# Minibinder variants against 5-formyltetrahydrofolate cyclo-ligase

The target was 5-formyltetrahydrofolate cyclo-ligase from Cyanobacteriota.

Target sequence: MSFTSDMGDKESQRRSLLKARQAMPQRIRAEKSARICQHIQNWAVFGQSRLTLAYCTSNAEPDLSLLLQQPRSWGLPRCEGKTLTWHQWYPDSPWALRPGVYGITEPDPDSPLVDPDKVDLILVPCIACDVSGYRLGYGGGYYDRMFSNSIWADKPTIGVVFEYARVPQLPRDIWDIPLDGICTESGFFFRR

Starting binder sequence: SEEEIMELIERLDEFTQSMQQYLLQSPNPNPEPLRKFKRKERELRRELREELEEEEEEEEEEEQ

Co-folded model of the target and the binder:
């Protein structure tokens, strides 16, 4: 009985945190998203990044549109089965962004793939992150499988959440791999 | 022993946190030392995990 309650507790946490995120007025989300973009824009690691993986905003996530408009190389994800594929993208790309299977904007499937060796920063969408760098994802395991792959596992990773979703502690396994830090509208918090 | 392995994992995690804070907050960051360290940390975690699994198997065999 106790073992199944751990899975139920995570699902309950997801629902509660998503409900709180969706209840935030859109104007407030936009203001906080702009501050998040400003913090990342002013961060030296981002300024020196040659290829940053990001995400297309959905489900009332922090909106990175202001950041993505910068004239630089980006990687954006598509869901393919159980994994993410990463495609090159930049402002004014001839490859239009498209609606995906779950209504989430995705890169054109014919656009060039990202070369993983060139990636030097990953911005990770989360429902929540804790102060030790562990994250609560959407339950599909896409980023967990990604970071189990050695090709991605050594890249600098920053979770992107609103401050209310930076929590003291999330359930974790000793073998889980934490993110290197978190960015919220309040700034950067590197894991401790 | 399991306790020793768990303590080593905790110490490795503390050292990794210190390296990450130092390297990621630099005004002129160089991410390559962090990436090299993370590769080695992942290798060590895998080795410790394997050693723990071997100790659990040996303890089960000895109890028979």
């Amino acid at each position: 009985m106790s073992f199944t309650s751990d899975m139920g507790d995570k699902e309950s946490q997801r629902r509660s945190l998503l409900k709180a995120r969706q209840a935030m007025p859109q104007r407030i989300r936009a203001e906080k998203s702009a501050r998040i973009c400003q913090h990342i824009q002013n961060w030296a690691v981002f300024g020196q990044s040659r290829l940053t993986l990001a995400y297309c905003t959905s489900n009332a996530e922090p909106d990175l549109s202001l950041l993505l408009q910068q004239p630089r190389s980006w990687g954006l994800p598509r869901c393919e089965g159980k994994t993410l594929t990463w495609h090159q993208w930049y402002p004014d790309s001839p490859w239009a962004l498209r609606p995906g299977v779950y209504g989430i904007t995705e890169p054109d499937p014919d656009s060039p793939l990202v070369d993983p060796d060139k990636v030097d920063l990953i911005l990770v969408p989360c429902i929540a992150c804790d102060v030790s760098g562990y994250r609560l994802g959407y339950g599909g395991g896409y980023y967990d499988r990604m970071f189990s792959n050695s090709i991605w596992a050594d890249k600098p990773t920053i979770g992107v959440v609103f401050e209310y979703a930076r929590v003291p502690q999330l359930p974790r396994d000793i073998w889980d791999i934490p993110l290197d830090g978190i960015c919220t509208e309040s700034g950067f918090f590197f894991r401790r | 022993s399991e306790e020793e392995i768990m303590e080593l994992i905790e110490r490795l995690d503390e050292f990794t946190q210190s390296m990450q804070q130092y390297l990621l907050q630099s005004p002129n960051p160089n991410p390559e030392p962090l990436r090299k360290f993370k590769r080695k940390e992942r290798e060590l975690r895998r080795e410790l995990r394997e050693e723990l699994e071997e100790e659990e198997e040996e303890e089960e065999e000895e109890e028979q």

Every structure and effect reported here came from computation rather than measurement.

## Contacts around target Asp154 and Trp175

The Ile9Met/Arg35Ser/Arg49Phe/Leu52Arg variant looked like a step backward in predicted binding. In the starting binder, Ile9 on the first helix and Arg49 and Leu52 on the second lay against target Trp175, while Arg35 formed a salt bridge with target Asp154. The variant could not be placed reliably on the target. Disturbing both patches may have been responsible, but no single mutation could be blamed.

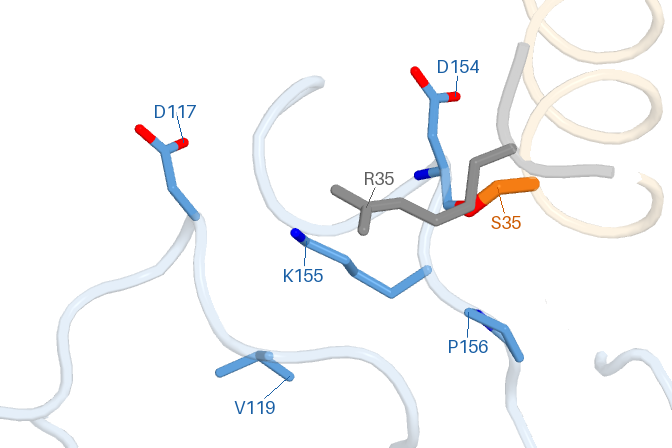
Arg35Ser near target Asp154, Lys155 and Pro156, with the old side chain in gray, the new one in orange and target residues in blue. The close-ups each come from a single predicted structure, whose polar contacts are dashed; some don't hold up in repeat predictions, and the text doesn't count them.

The predicted effect of Pro31Phe was that binding became neither stronger nor weaker. Pro31, early in the binder's second helix, had no consistent target contact to lose. The variant's position on the target was uncertain, so the tie said little about whether an aromatic ring fitted there. The starting design was kept.

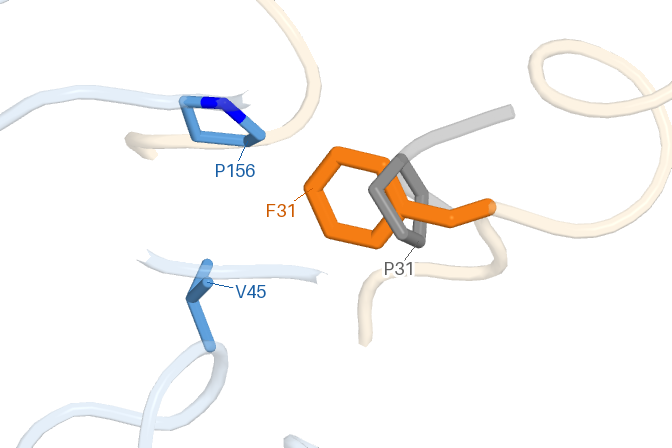
Pro31Phe with target Val45 and Pro156.

The Arg39Lys variant's computed affinity stayed about level with the starting design, which remained the best so far. Lysine on the second helix still touched target Asp154 but lacked arginine's salt bridge. Binder Arg35 also lost its bridge to Asp154, while binder Arg42 gained one, suggesting that neighboring basic residues could share this role.

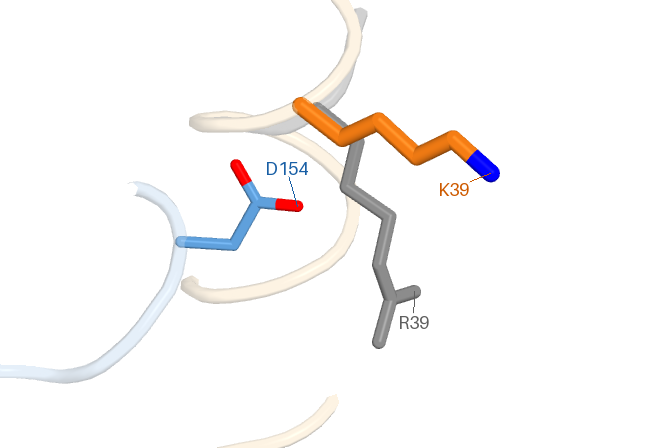
Arg39Lys with target Asp154.

Following Arg49Gly, the binder was expected to hold the target less tightly, and the mutation was dropped. Arg49 had rested against target Trp175, and no dependable binding arrangement emerged without it. Glycine offers no side chain to cover an indole ring and tends to destabilize helices, either of which could explain the loss.

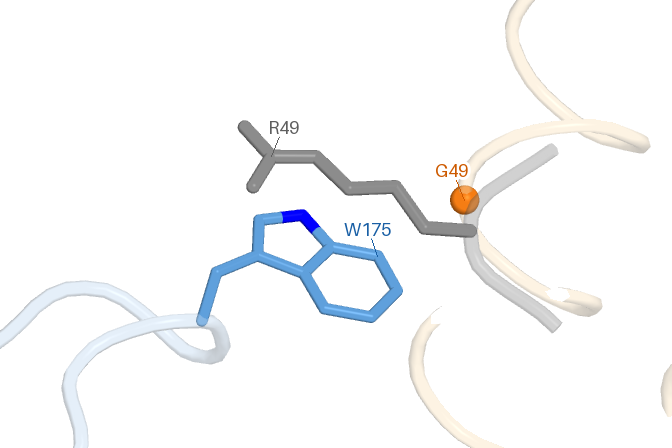
Arg49Gly with target Trp175, the variant overlaid on the earlier design's pose.

## The first helix near target Asp180

Leu24Arg looked like a setback for modelled binding and was not kept. Binder Leu24 had nestled against target Trp43, Asp180 and Phe190, with a backbone hydrogen bond to Trp43. The arginine variant had no trustworthy placement. A long, charged side chain was probably a poor match for this largely aromatic site, despite the nearby aspartate.

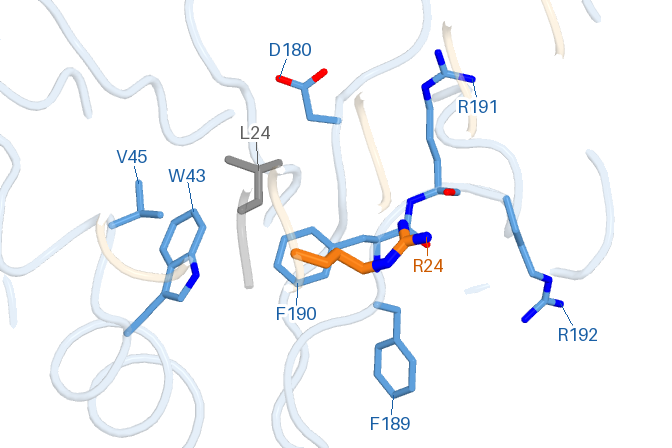
Leu24Arg among target Trp43, Asp180 and Phe190, the variant overlaid on the earlier design's pose.

The predicted effect of Gln20Met was stronger binding, and this variant became the best design so far. Binder Gln20 had hydrogen-bonded to target Asp180 and Arg191, whereas methionine simply lay against Asp180. Binder Gln17 and Gln21 also lost hydrogen bonds to the target backbone, but binder Thr16, Lys38 and Arg45 gained contact with target Arg191, Lys155 and Trp175, respectively. Close packing may have been worth more here than polar bonds that must compete with water.

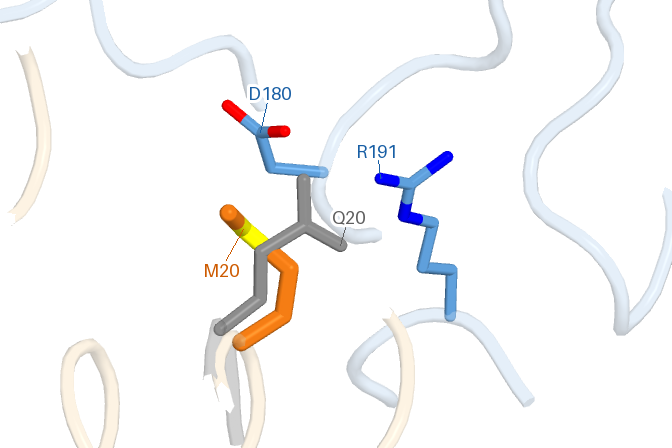
Gln20Met with target Asp180 and Arg191.

## The second helix and the connecting loop

The Arg35Tyr variant's predicted affinity sank far below that of the Gln20Met design. In that design, binder Arg35 formed a salt bridge with target Asp120 and touched Asp154, although it also sat near the like-charged Lys155. With tyrosine, the complex could not be modelled with confidence. A rigid, neutral ring presumably suited these acidic neighbors poorly, and arginine was retained.

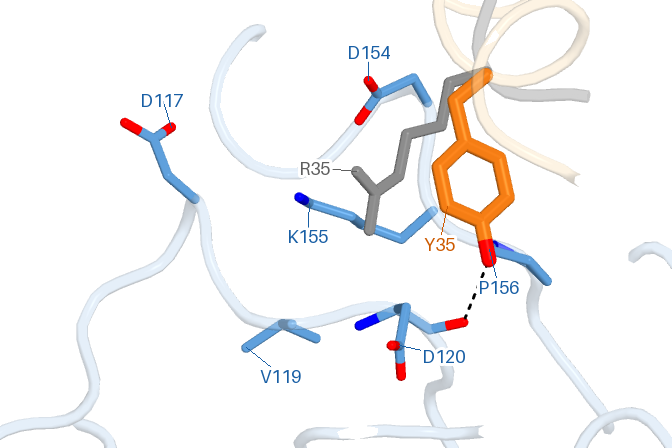
Arg35Tyr near target Asp120, Asp154 and Lys155.

Following Ser26Phe, the binder was expected to bind much less tightly, and the mutation was discarded. Ser26, in the loop between the binder's helices, had only grazed target Ala44, and the variant's placement was unreliable. So marginal a contact did not explain the size of the loss, though the bulky ring may have altered the loop's shape.

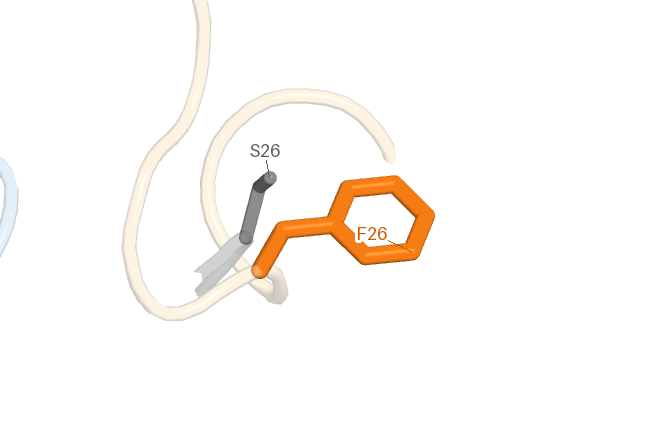
Ser26Phe, with no target residue close enough to be drawn.

Arg49Leu looked like an improvement in predicted binding and was carried forward alongside Gln20Met. Arginine had contacted only target Trp175, while leucine reached both Ile174 and Trp175, although binder Ile9 and Arg45 lost touch with the tryptophan. Together with the glycine result, this suggested that the site rewarded a helix-friendly aliphatic side chain and did not need a charge.

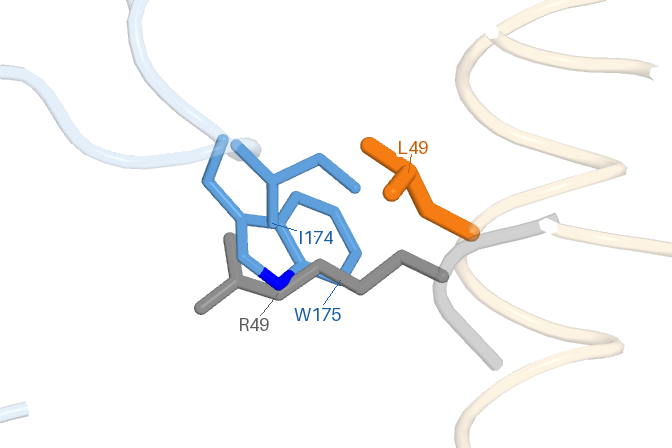
Arg49Leu with target Ile174 and Trp175.

The computed effect of Pro29Ala was weaker binding, so proline stayed. In the binder's loop, Pro29 had sat snugly against Ala44, Val45 and Gln48 of a target helix, which alanine only brushed. Binder Pro31 and Leu34 made new contacts with that helix, evidently without making up the difference. The proline ring probably supplied both nonpolar surface and loop rigidity.

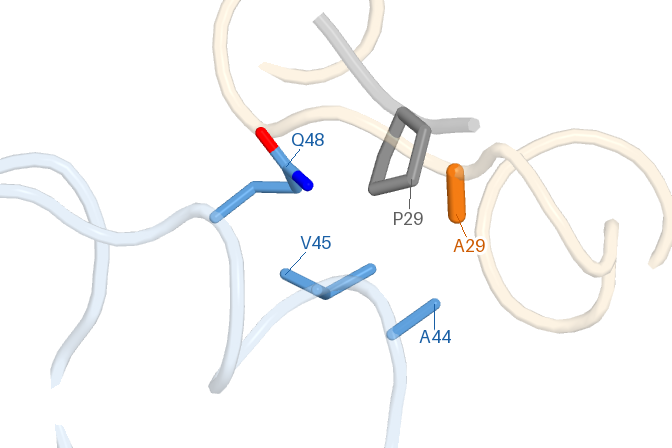
Pro29Ala with target Ala44, Val45 and Gln48.

The Gln25Ala variant's modelled affinity fell below the best design so far, and it was set aside. Both glutamine and alanine, at the end of the binder's first helix, touched target Phe190. Farther away, binder Arg35 lost its salt bridge to target Asp154 and its contact with Lys155. Alanine may have covered the aromatic ring less fully, but the local contacts gave no clear explanation.

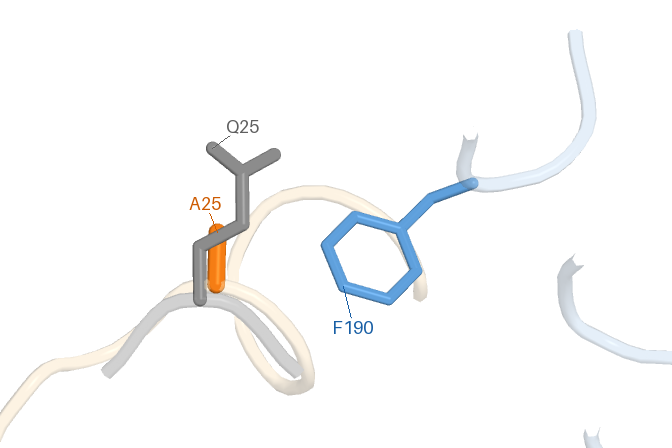
Gln25Ala with target Phe190.

Following Lys38Asp, the binder was predicted to hold the target far more weakly, and lysine was kept. From the second helix, Lys38 had formed a salt bridge with target Asp180, hydrogen-bonded to the backbone of Lys155 and lain alongside Asp154. The variant had no reliable bound arrangement. Aspartate most likely replaced attraction with repulsion near these acidic residues, and it could not donate the hydrogen bond.

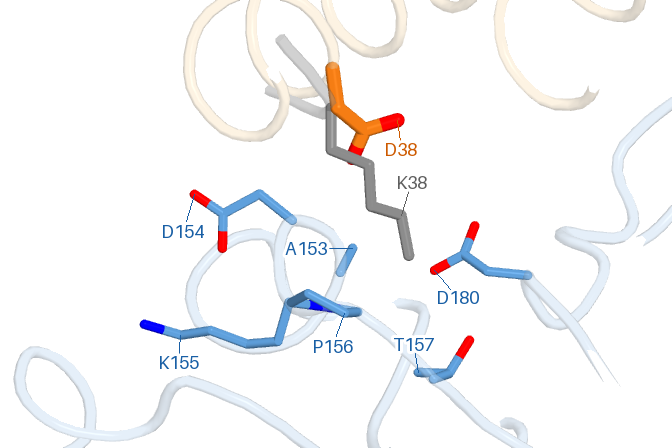
Lys38Asp near target Asp154, Lys155 and Asp180, the variant overlaid on the earlier design's pose.

## Along the first helix

Gln17Asn looked like a step forward in modelled binding and joined Gln20Met and Arg49Leu in the best design so far. Binder Gln17 had leaned against target Arg191 and Arg192. Asparagine preserved that packing and added a hydrogen bond to Arg191. Being one methylene shorter, it may have held its amide at a better distance from the arginine.

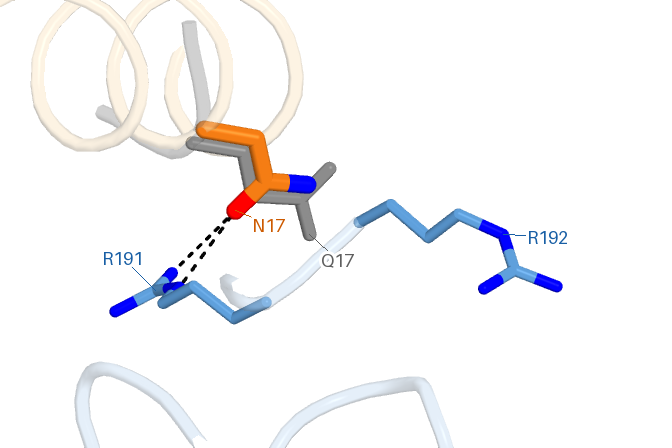
Gln17Asn with target Arg191 and Arg192.

The predicted effect of Glu3Ala was little or no change in binding, and it was not adopted. Neither side chain, near the binder's amino terminus, made lasting contact with the target. Elsewhere, binder Arg35 lost its salt bridge to target Asp120 and binder Arg42 gained one to Asp154, with no apparent net consequence.

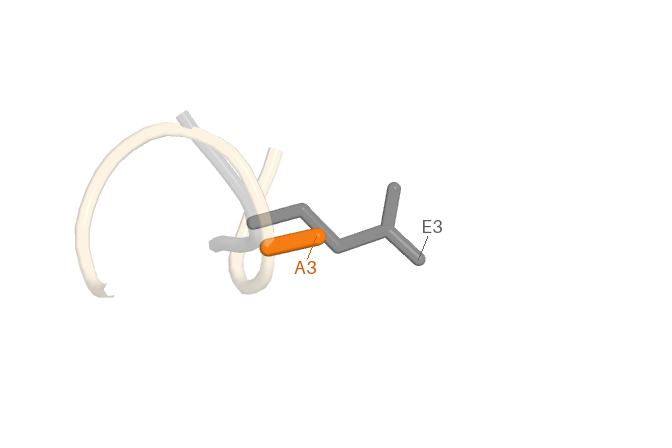
Glu3Ala, with no target residue close enough to be drawn.

## The loop and its flanking helices

The Thr16Ile/Pro29Ala/Pro31Ala/Leu34Ala variant's computed affinity dropped far below the best design so far, and none of its mutations was kept. Binder Ile16, like threonine, only skimmed target Arg191, and Ala31 preserved proline's contact with target Asp120. However, Ala29 largely withdrew from target Ala44, Val45 and Gln48, as did Ala34 from target Pro156. Pro29Ala had already been unfavorable alone, and further loss of nonpolar surface may have compounded its effect, though the other mutations were not tested separately.

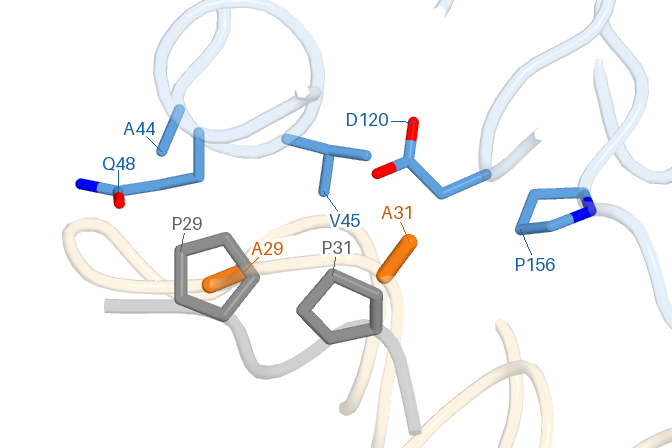
Pro29Ala and Pro31Ala with target Ala44, Val45, Gln48, Asp120 and Pro156.

Following Glu7Arg/Tyr22Lys/Arg39Lys/Glu41Met, the binder was expected to bind more tightly, and all four mutations were carried forward. Binder positions 7, 22 and 41 had no persistent target contact before or after, and Lys39 maintained the salt bridge to target Asp154. Binder Arg42 gained a bridge to Asp154, and Lys38 a hydrogen bond to the backbone of target Ala153. Binder Arg35 lost its bridge to target Asp120 but also its proximity to target Arg50 and Lys155. A less negative binder may have suited the target's aspartates, but no mutation could be credited individually, and Arg39Lys alone had earlier made little difference.

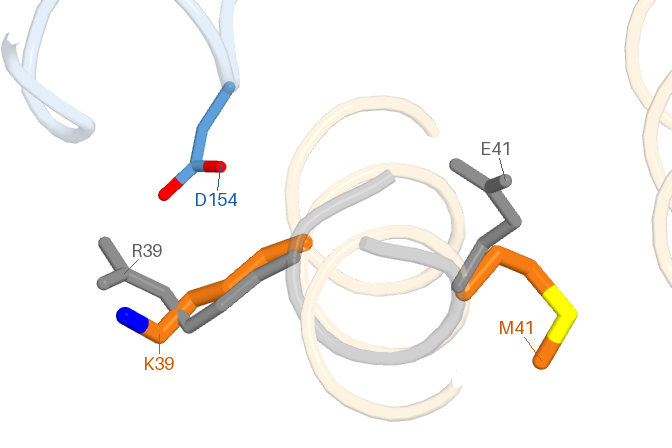
Arg39Lys and Glu41Met with target Asp154.

Pro31Phe, made on this updated design, looked like a large step backward in predicted binding and was rejected. Binder Pro31 now touched target Gln48 and Asp120, whereas phenylalanine lay against Val45 and Pro156. Binder Leu34 lost its contact with Pro156, and Lys38 its hydrogen bond to target Ala153. The ring may have displaced its neighbors. The same mutation had been roughly neutral when Pro31 had no consistent contact, suggesting that its cost depended on the surrounding interface.

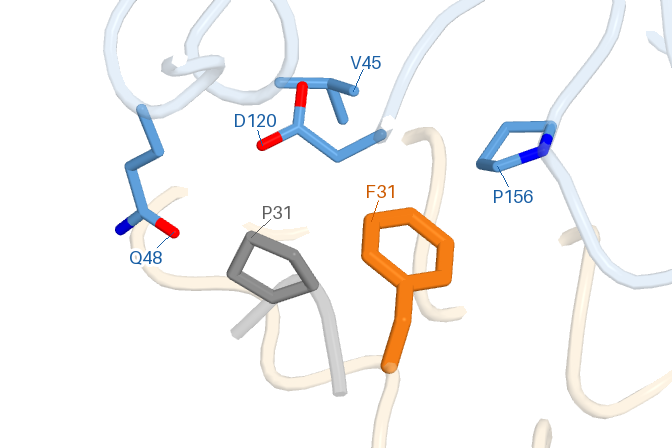
Pro31Phe with target Val45, Gln48, Asp120 and Pro156.

## What the target favored

The best design overall carried Glu7Arg/Gln17Asn/Gln20Met/Tyr22Lys/Arg39Lys/Glu41Met/Arg49Leu. Its interface was modelled with confidence, and its predicted binding was far better than that of the starting design.

Final binder sequence: SEEEIMRLIERLDEFTNSMMQKLLQSPNPNPEPLRKFKKKMRELRRELLEELEEEEEEEEEEEQ

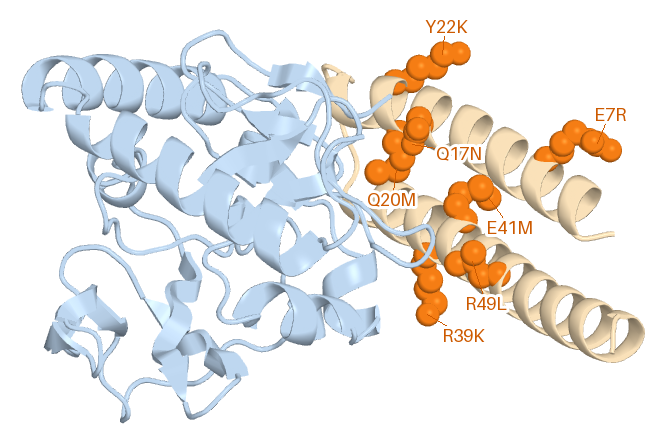
The whole final complex, with the target in pale blue, the binder in pale orange and side chains that differ from the start as orange spheres.

On the binder's first helix, the predictions favored a short amide at position 17 beside target Arg191, methionine at 20 against Asp180, leucine at 24 against Trp43 and Phe190, and glutamine over alanine at 25. Around the turn, they favored proline at 29 against target Ala44, Val45 and Gln48, and proline at 31 once that residue engaged the target. Binder Leu34 covered target Pro156, although its contribution was never isolated.

On the second helix, the predictions favored positive charge facing the target's aspartates, above all Lys38 toward Asp180 and Arg35 near Asp154. Either lysine or arginine served at 39, with Arg42 alongside. Farther down the helix, leucine was preferred at 49, against target Ile174 and Trp175.

The predictions argued against an acid at binder position 38, arginine at 24, glycine at 49, alanine at 29, and aromatic rings at 26, 35 or, in the improved design, 31. Overall, they favored well-fitted nonpolar side chains on the target's hydrophobic patches and flexible basic ones beside Asp154 and Asp180.